The starting design was a nanobody that sat against a CBS domain-containing protein from Cupriavidus, with CDR2 along a target strand and CDR3 and part of the framework around a hydrophobic loop. Both chains are numbered sequentially here, without an antibody numbering scheme.

Target sequence: MGRLTTNTDEARHVLKITQGMPLFGIVLIRMKDGTVLDGVIRRSDIRHRAASETDQAPAGYSASFTVETRARELVTIDVLDVHAVANAWSEFKGEYARLGMVSIADLPPPSANGWSTARWK

Starting nanobody: EVQLVESGGGLVQTGDSLRLSCAASGSLDDFNVVAWFRQAPGKQRELVARVFSSGVAVYADFAKVRFTISRDTAKQTVYLQMSSLRPEDTAVYYCAVMYDFRPYWGQGTQVTVSS

The two are predicted to dock like this:
């Protein structure tokens, strides 16, 4: 589970990355340290801690997601360490399908342009 | 095995409200997130909203004001309450979960909003 956000800017960032994260499919992730990786999204989670007068704590979020890399390793990433995410389905779907990590047949019913995931500007 | 069944779609007028339901065959506790997507004719399927088992709901920008996602664990059902409907909300609406590293989709329910 990710670290709890400590201020409004961190909370906004966590919500923005979470809003932009696909529910499933292939993602490209740029970390704040400059690292770039791709993987199949396997889990995402976000929790909210309400502001507490008793604990004298502001409201905050903690969020993480888990990807499976092409080496079949599960990597759990704290959203606070993420700079940006992008949907990478069109770039990587062939390779991940060939590896048996995603299925084209499990895609939602087709549109005129095929499978898609609504994603962020 | 996961089965999802959407209901509650229909033909309505601009400004109306609708509540969509997604019934799950198993326990909602088995899914850390449940989502609603929609697909308008000729368009890509897009995420509308998702609700995590923690209770946190996250929305697409177009849905933030007019739509509410919720879950009722006792009824094993996730709802999408849509208000102030517009013709551009016309689409097939799908619920989806990720379970055992695979996506599962319902069959979809049609929402048509006339002007």
């Amino acid at each position: 589970m990710g670290r709890l956000t400590t201020n409004t800017d961190e909370a906004r960032h966590v919500l923005k990355i979470t809003q932009g994260m696909p529910l499933f499919g292939i993602v490209l992730i740029r970390m704040k340290d400059g690292t770039v990786l791709d993987g199949v999204i396997r889990r995402s989670d976000i929790r909210h801690r309400a502001a507490s007068e008793t604990d004298q704590a502001p409201a905050g979020y903690s969020a993480s997601f888990t990807v499976e890399t092409r080496a079949r390793e599960l990597v759990t990433i704290d959203v606070l360490d993420v700079h940006a995410v992008a949907n990478a389905w069109s770039e990587f779907k062939g390779e991940y399908a060939r590896l048996g990590m995603v299925s084209i047949a499990d895609l939602p019913p087709p549109s005129a342009n095929g499978w898609s995931t609504a994603r962020w500007k | 095995e996961v089965q999802l069944v959407e209901s509650g779609g229909g033909l309505v007028q601009t400004g109306d409200s609708l509540r969509l339901s997604c019934a799950a065959s198993g326990s909602l506790d088995d899914f850390n997130v449940v989502a609603w997507f929609r697909q308008a004719p000729g368009k890509q399927r897009e995420l509308v909203a998702r609700v995590f088992s923690s209770g946190v709901a996250v929305y697409a920008d177009f849905a933030k004001v007019r739509f509410t996602i919720s879950r009722d664990t006792a009824k094993q059902t996730v709802y999408l309450q849509m208000s102030s409907l517009r013709p551009e909300d016309t689409a097939v609406y799908y619920c989806a979960v990720m379970y055992d590293f695979r996506p599962y989709w319902g069959q979809g329910t049609q929402v048509t909003v006339s002007s």

The nanobody's Asn32, Phe52, Ser54 and Val56 lined the target strand from Arg43 to His48, while its Arg50, Val58, Tyr59 and Asp61 met the helix bearing Thr18 and Gln19. Its Val33, Phe37, Met98, Pro103 and Trp105 gathered around the target's loop residues Leu23 and Phe24. All structures and binding effects described here came from computation, with nothing measured. Each variant was compared with the parent sequence, meaning the best design up to that point.

The short version for p.Val56Met, in CDR2, was a prediction of much worse binding. Valine had nestled among the target's Ile46, Arg47, His48 and Tyr61, and methionine kept only Ile46 and Tyr61. The nanobody also moved, its Val58 leaving the target's Thr18 and its Asp61 losing a hydrogen bond to Gln19. The longer side chain probably could not fit where the compact, branched one had, and valine stayed.

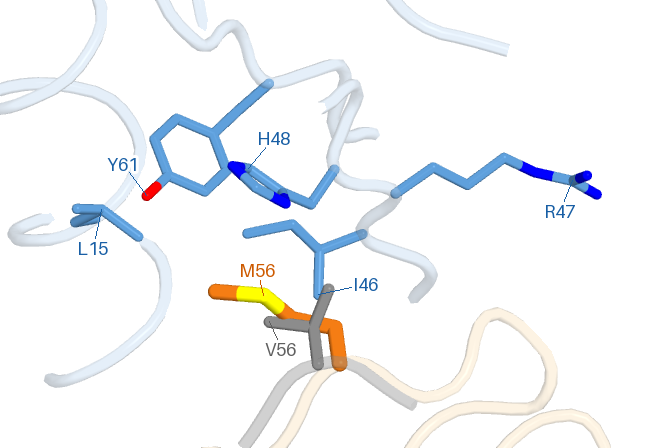
The p.Val56Met change, with the old side chain in gray, the new one in orange, and target residues including Ile46, Arg47, His48 and Tyr61 in blue. Throughout, dashed lines are the polar contacts of just the one model drawn; the description keeps to bonds found in a majority of the models.

Where p.Ser54Asp was made, also in CDR2, predicted affinity fell steeply. Serine had hydrogen-bonded to the backbone of the target's Ile46 and rested against Arg47. Aspartate touched Arg47 and His48 and bonded to the His48 backbone instead. A negative charge beside an arginine looks attractive, but it apparently could not make up for the bond to Ile46, perhaps because a carboxylate cannot donate a hydrogen bond as a hydroxyl does. Serine was retained.

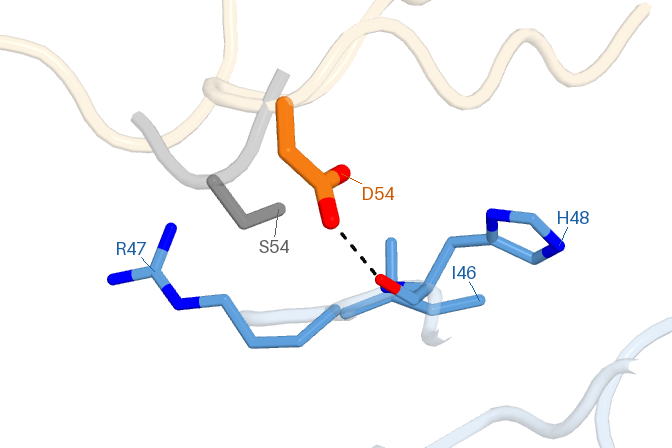
The p.Ser54Asp change beside target residues Ile46, Arg47 and His48.

Between p.Asn32Phe and the parent sequence, the predicted advantage went to the parent. Both versions of this CDR1 residue leaned on the target's Arg43, but only asparagine hydrogen-bonded to the backbone of Ser44. A phenyl ring has no polar group to offer the edge of a strand, which likely explained the loss.

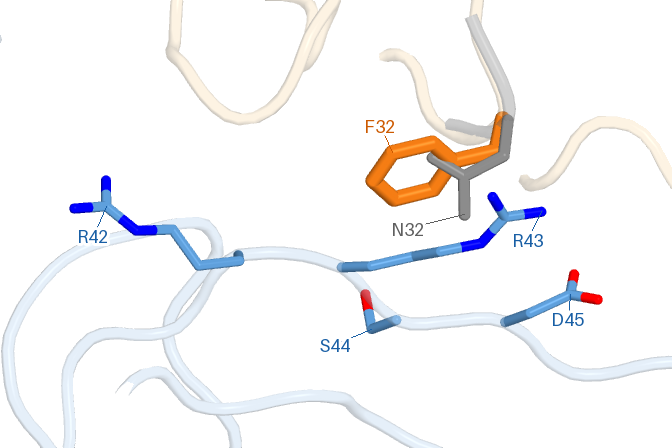
The p.Asn32Phe change with the target strand from Arg42 to Asp45.

The computed binding call for p.Tyr59Gln, in CDR2, was essentially no change. Tyr59 had bonded to the target's Gln19 through its own backbone, whereas the glutamine only grazed that residue, and the nanobody's Val58 lost touch with Thr18. Neither the ring nor these contacts seemed critical, but with nothing gained, tyrosine stayed.

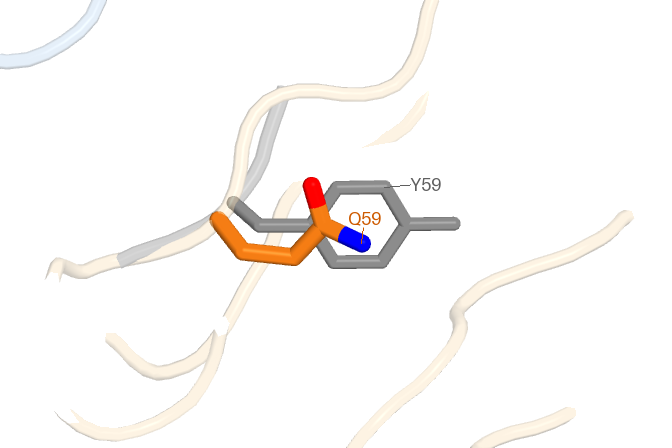
The p.Tyr59Gln change, with no target residue near enough to be drawn.

Assessed against the target, the CDR3 variant p.Met98Arg was predicted to bind more strongly than the parent sequence. Methionine had touched only the target's Phe24. Arginine kept that contact, reached Arg42 and Arg43, and hydrogen-bonded to the backbone of Leu23. Elsewhere, the nanobody's Arg50 gained a bond to the Thr18 backbone, while its Phe52 lost contact with Asp45. Despite the positive charges nearby, a long side chain with a hydrogen-bonding tip seemed well suited to bridging loop and strand. This variant became the parent sequence.

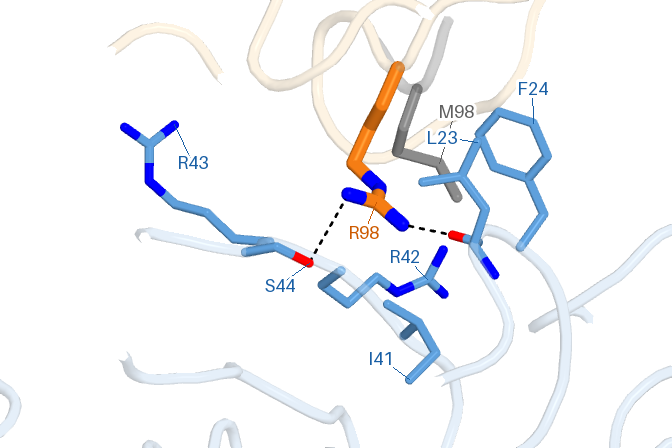
The p.Met98Arg change among target residues including Leu23, Phe24, Arg42 and Arg43.

For p.Phe52Tyr, in CDR2, the short version was likely no change in predicted binding. Phenylalanine had lain against the target's Thr18, Ser44 and Ile46, and tyrosine kept the latter two. The nanobody's Arg50 also lost its bonds to the backbone of Gln19 and Met21. The added hydroxyl found no evident partner, and the change was not kept.

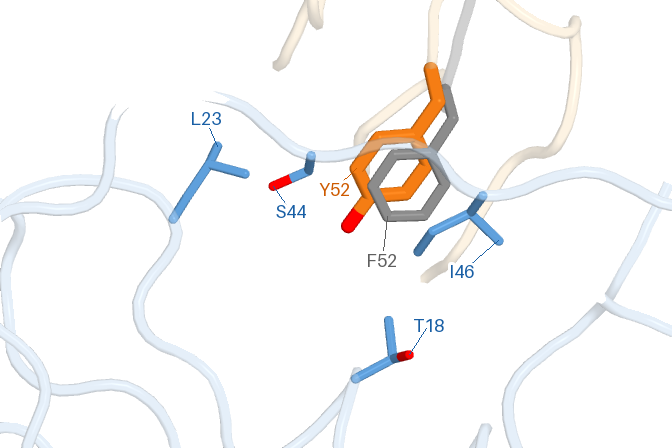
The p.Phe52Tyr change with target residues Thr18, Leu23, Ser44 and Ile46.

Where p.Phe101Gly was made in CDR3, modelled affinity was preserved. Phenylalanine had rested on the target's Arg42 and bonded to it through its own backbone, while glycine scarcely reached it. The nanobody settled a little differently, and its Trp105 left the target's Pro108. That a whole ring could go without evident cost suggested it contributed little, though the parent sequence stood.

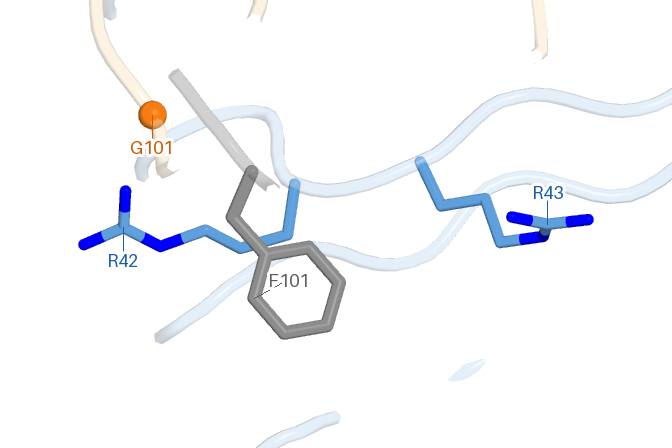
The p.Phe101Gly change near target residues Arg42 and Arg43.

Setting p.Phe101Ile against the parent sequence gave a predicted tie. Isoleucine still touched the target's Arg42, without the backbone bond. The nanobody's Arg98 picked up a bond to the Arg42 backbone, its Ala35 met Leu23 and its Phe52 regained Asp45, but its Phe37 and Ala96 came off Phe24. These exchanges may have cancelled out at an undemanding position, and phenylalanine remained.

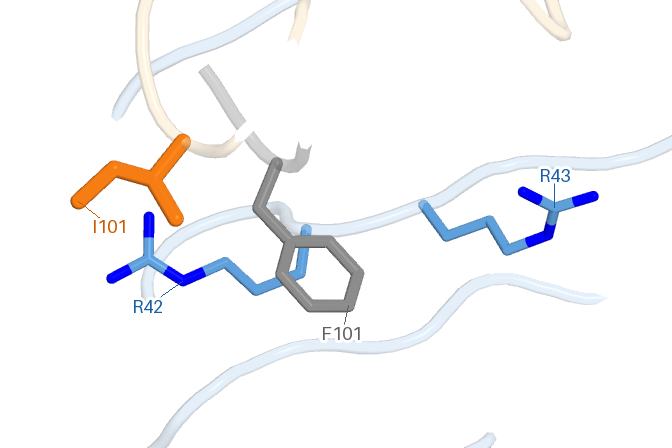
The p.Phe101Ile change near target residues Arg42 and Arg43.

The predicted binding call for p.Pro103Val, further along CDR3, was a loss. Proline had sat against the target's Phe24, and valine touched both Phe24 and Leu23. However, the nanobody was displaced, with its Phe37 and Ala96 losing Phe24 and its Arg45 losing Pro108. Proline restricts the backbone, and may have held CDR3 in a shape that let its neighbours reach the target. It was kept.

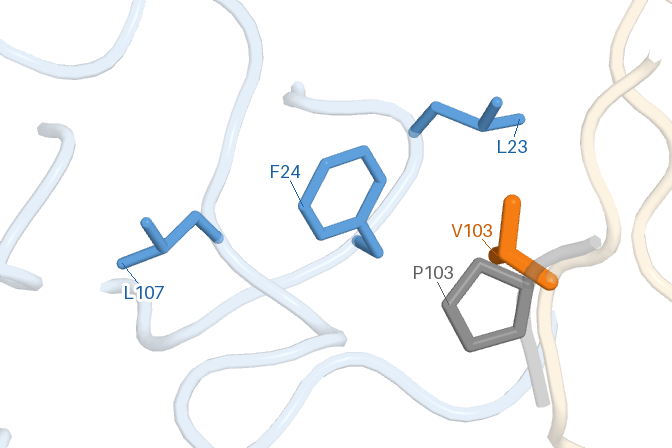
The p.Pro103Val change with target residues Leu23, Phe24 and Leu107.

The p.Pro103Ile variant was expected to bind the target less strongly than the parent sequence. Like valine, isoleucine added the target's Leu23 to the Phe24 contact and moved the nanobody. This time the nanobody's Ala96 and Arg98 lost Phe24, and its Arg50 lost the bond to the Thr18 backbone. With both branched residues, extra local contact seemed to cost the wider fit around Phe24, so proline again stayed.

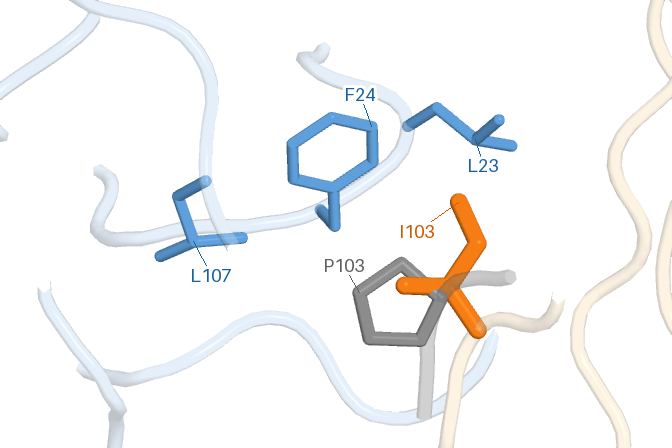
The p.Pro103Ile change with target residues Leu23, Phe24 and Leu107.

In short, p.Arg102Trp in CDR3 likely left predicted binding unchanged. The arginine had formed a salt bridge with the target's Asp106 in the starting design, but had no lasting partner in the parent sequence. Tryptophan reached the target's Met101 and Val102, and the nanobody's framework Leu47 met Leu23. The contacts did not explain why this added hydrophobic surface brought no benefit, and the change was set aside.

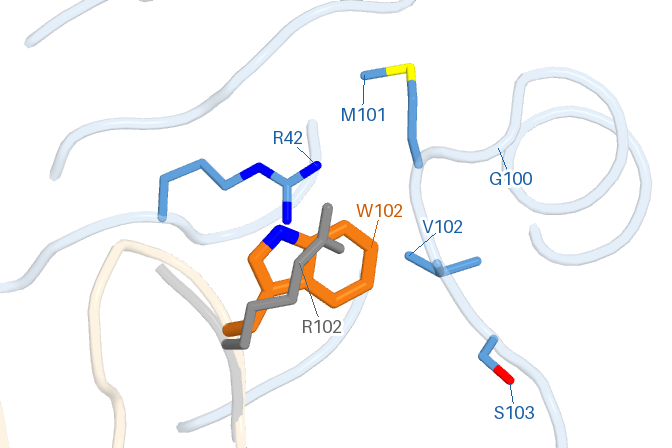
The p.Arg102Trp change with the target's Arg42 and the stretch from Gly100 to Ser103.

Where p.Val58Leu was made in CDR2, predicted affinity climbed. In the parent sequence valine had touched the target's Gln19, whereas leucine lay against Thr18. The nanobody's Arg50 exchanged its bonds to the backbone of Gln19 and Met21 for a hydrogen bond to Gln19 itself, and its Asp61 let go of that residue. Leucine's extra reach may have seated it better on the helix, though its effect could not be separated from this rearrangement. The change joined p.Met98Arg in the new parent sequence.

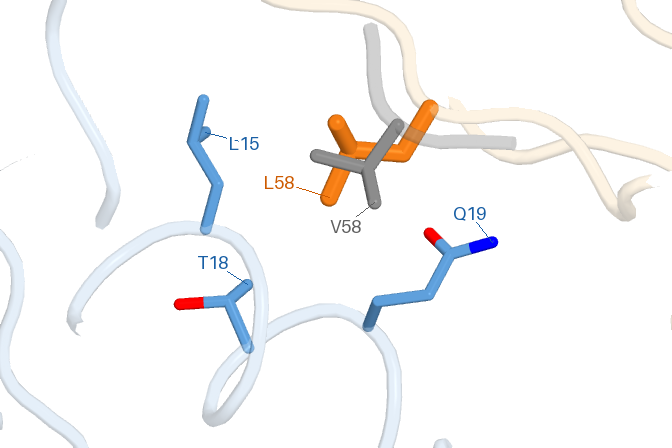
The p.Val58Leu change against target residues Leu15, Thr18 and Gln19.

Compared with this new parent sequence, p.Phe101Gly came out as a predicted tie. Glycine gave up the ring's contact with the target's Arg42, but this time kept the backbone hydrogen bond, which needs no side chain. The ring again appeared dispensable, although removing it earned nothing and the change was not adopted.

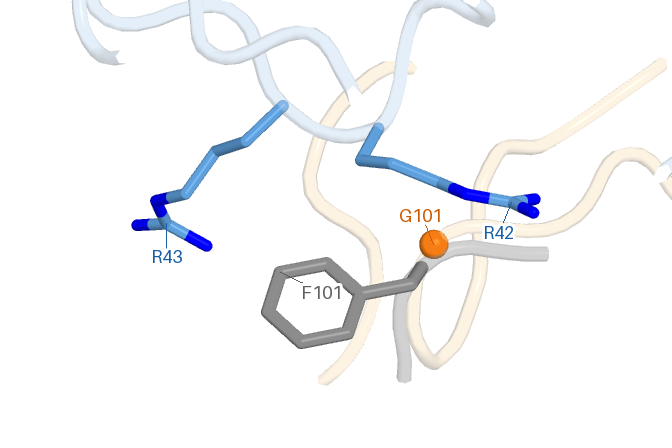
The p.Phe101Gly change in the Leu58 background, near target residues Arg42 and Arg43.

The computed binding call for p.Phe52Tyr in the same background was no change. Tyrosine again held the target's Ser44 and Ile46 and gave up Thr18, now without disturbing other contacts. Either aromatic ring seemed adequate against the strand, and phenylalanine remained.

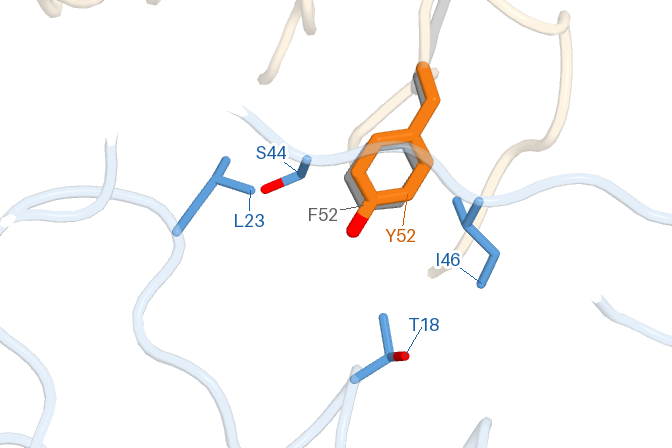
The p.Phe52Tyr change in the Leu58 background, with target residues Thr18, Leu23, Ser44 and Ile46.

With p.Val33Glu in CDR1, the nanobody was predicted to bind less strongly than the parent sequence. Glutamate touched the target's Leu23 as valine had, but the nanobody repositioned. Its Phe37 lost Phe24, and its Arg50 lost both Leu23 and the bond to Gln19. New bonds from its Arg50 and Arg98 to the backbone of Met21 and Arg42, respectively, and a contact between its Leu58 and Gln19 did not compensate. A charge against a hydrophobic leucine was the probable trouble, and valine stayed.

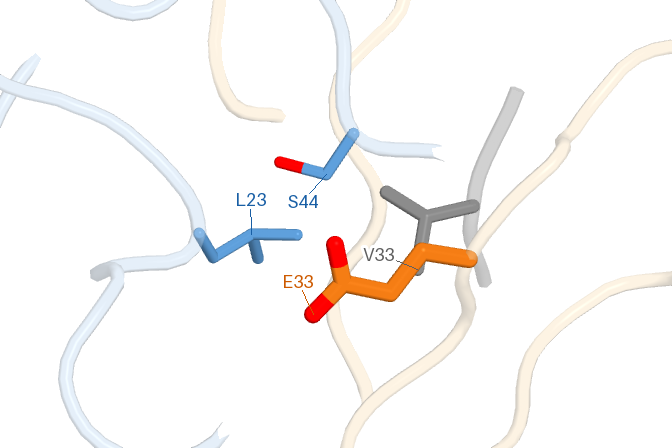
The p.Val33Glu change with target residues Leu23 and Ser44.

The short version for p.Ser53Arg, in CDR2, was that predicted binding likely stayed as it was. Serine had only brushed the target's Asp45, and arginine, forming no salt bridge there, ended up near the like charge of Arg43. The nanobody's Phe101 gained contact with Arg43, while its Arg50 lost the bond to Gln19. The position may have been exposed enough to tolerate the charge, but the change was not kept.

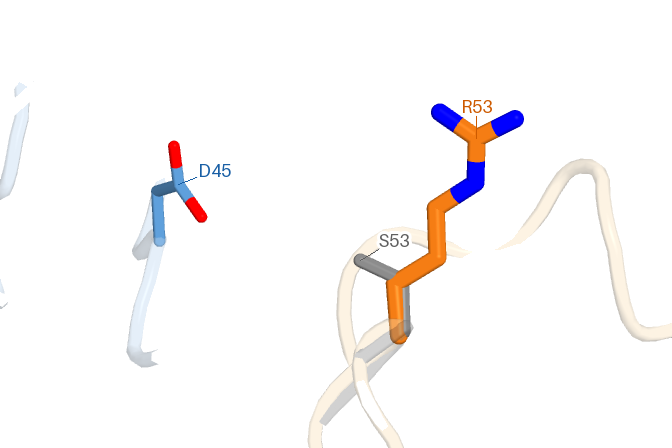
The p.Ser53Arg change beside target residue Asp45.

The best design overall carried p.Val58Leu and p.Met98Arg. It was predicted to bind better than the starting design, and its interface was modelled with confidence.

Final nanobody: EVQLVESGGGLVQTGDSLRLSCAASGSLDDFNVVAWFRQAPGKQRELVARVFSSGVALYADFAKVRFTISRDTAKQTVYLQMSSLRPEDTAVYYCAVRYDFRPYWGQGTQVTVSS

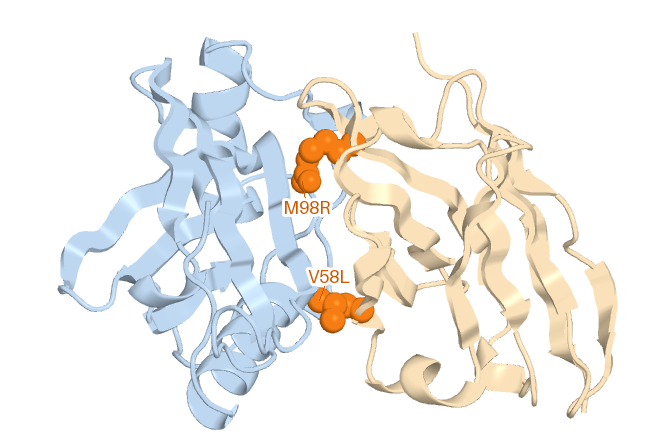
The whole final complex, with the target in pale blue, the nanobody in pale orange, and the side chains of p.Val58Leu and p.Met98Arg as orange spheres.

Taken together, the predictions favored a binder that grips the target's strand, hydrophobic loop and helix at once. Along the strand, they favored small polar side chains that bond to the target backbone, with the nanobody's Asn32 facing Ser44 and its Ser54 facing Ile46, supported by a compact valine at binder position 56 and an aromatic ring at 52. Around the target's Leu23 and Phe24, they favored a nonpolar residue at binder position 33, proline at 103, and an arginine at 98 long enough to span loop and strand. Against the helix at the target's Thr18, leucine was preferred to valine at binder position 58.

Binder positions 53, 59, 101 and 102 tolerated the changes tried without rewarding them. The predictions argued most strongly against a longer side chain at 56 or an acid at 54, and also against a phenyl ring at 32, an acid at 33, or a branched residue in place of the proline at 103.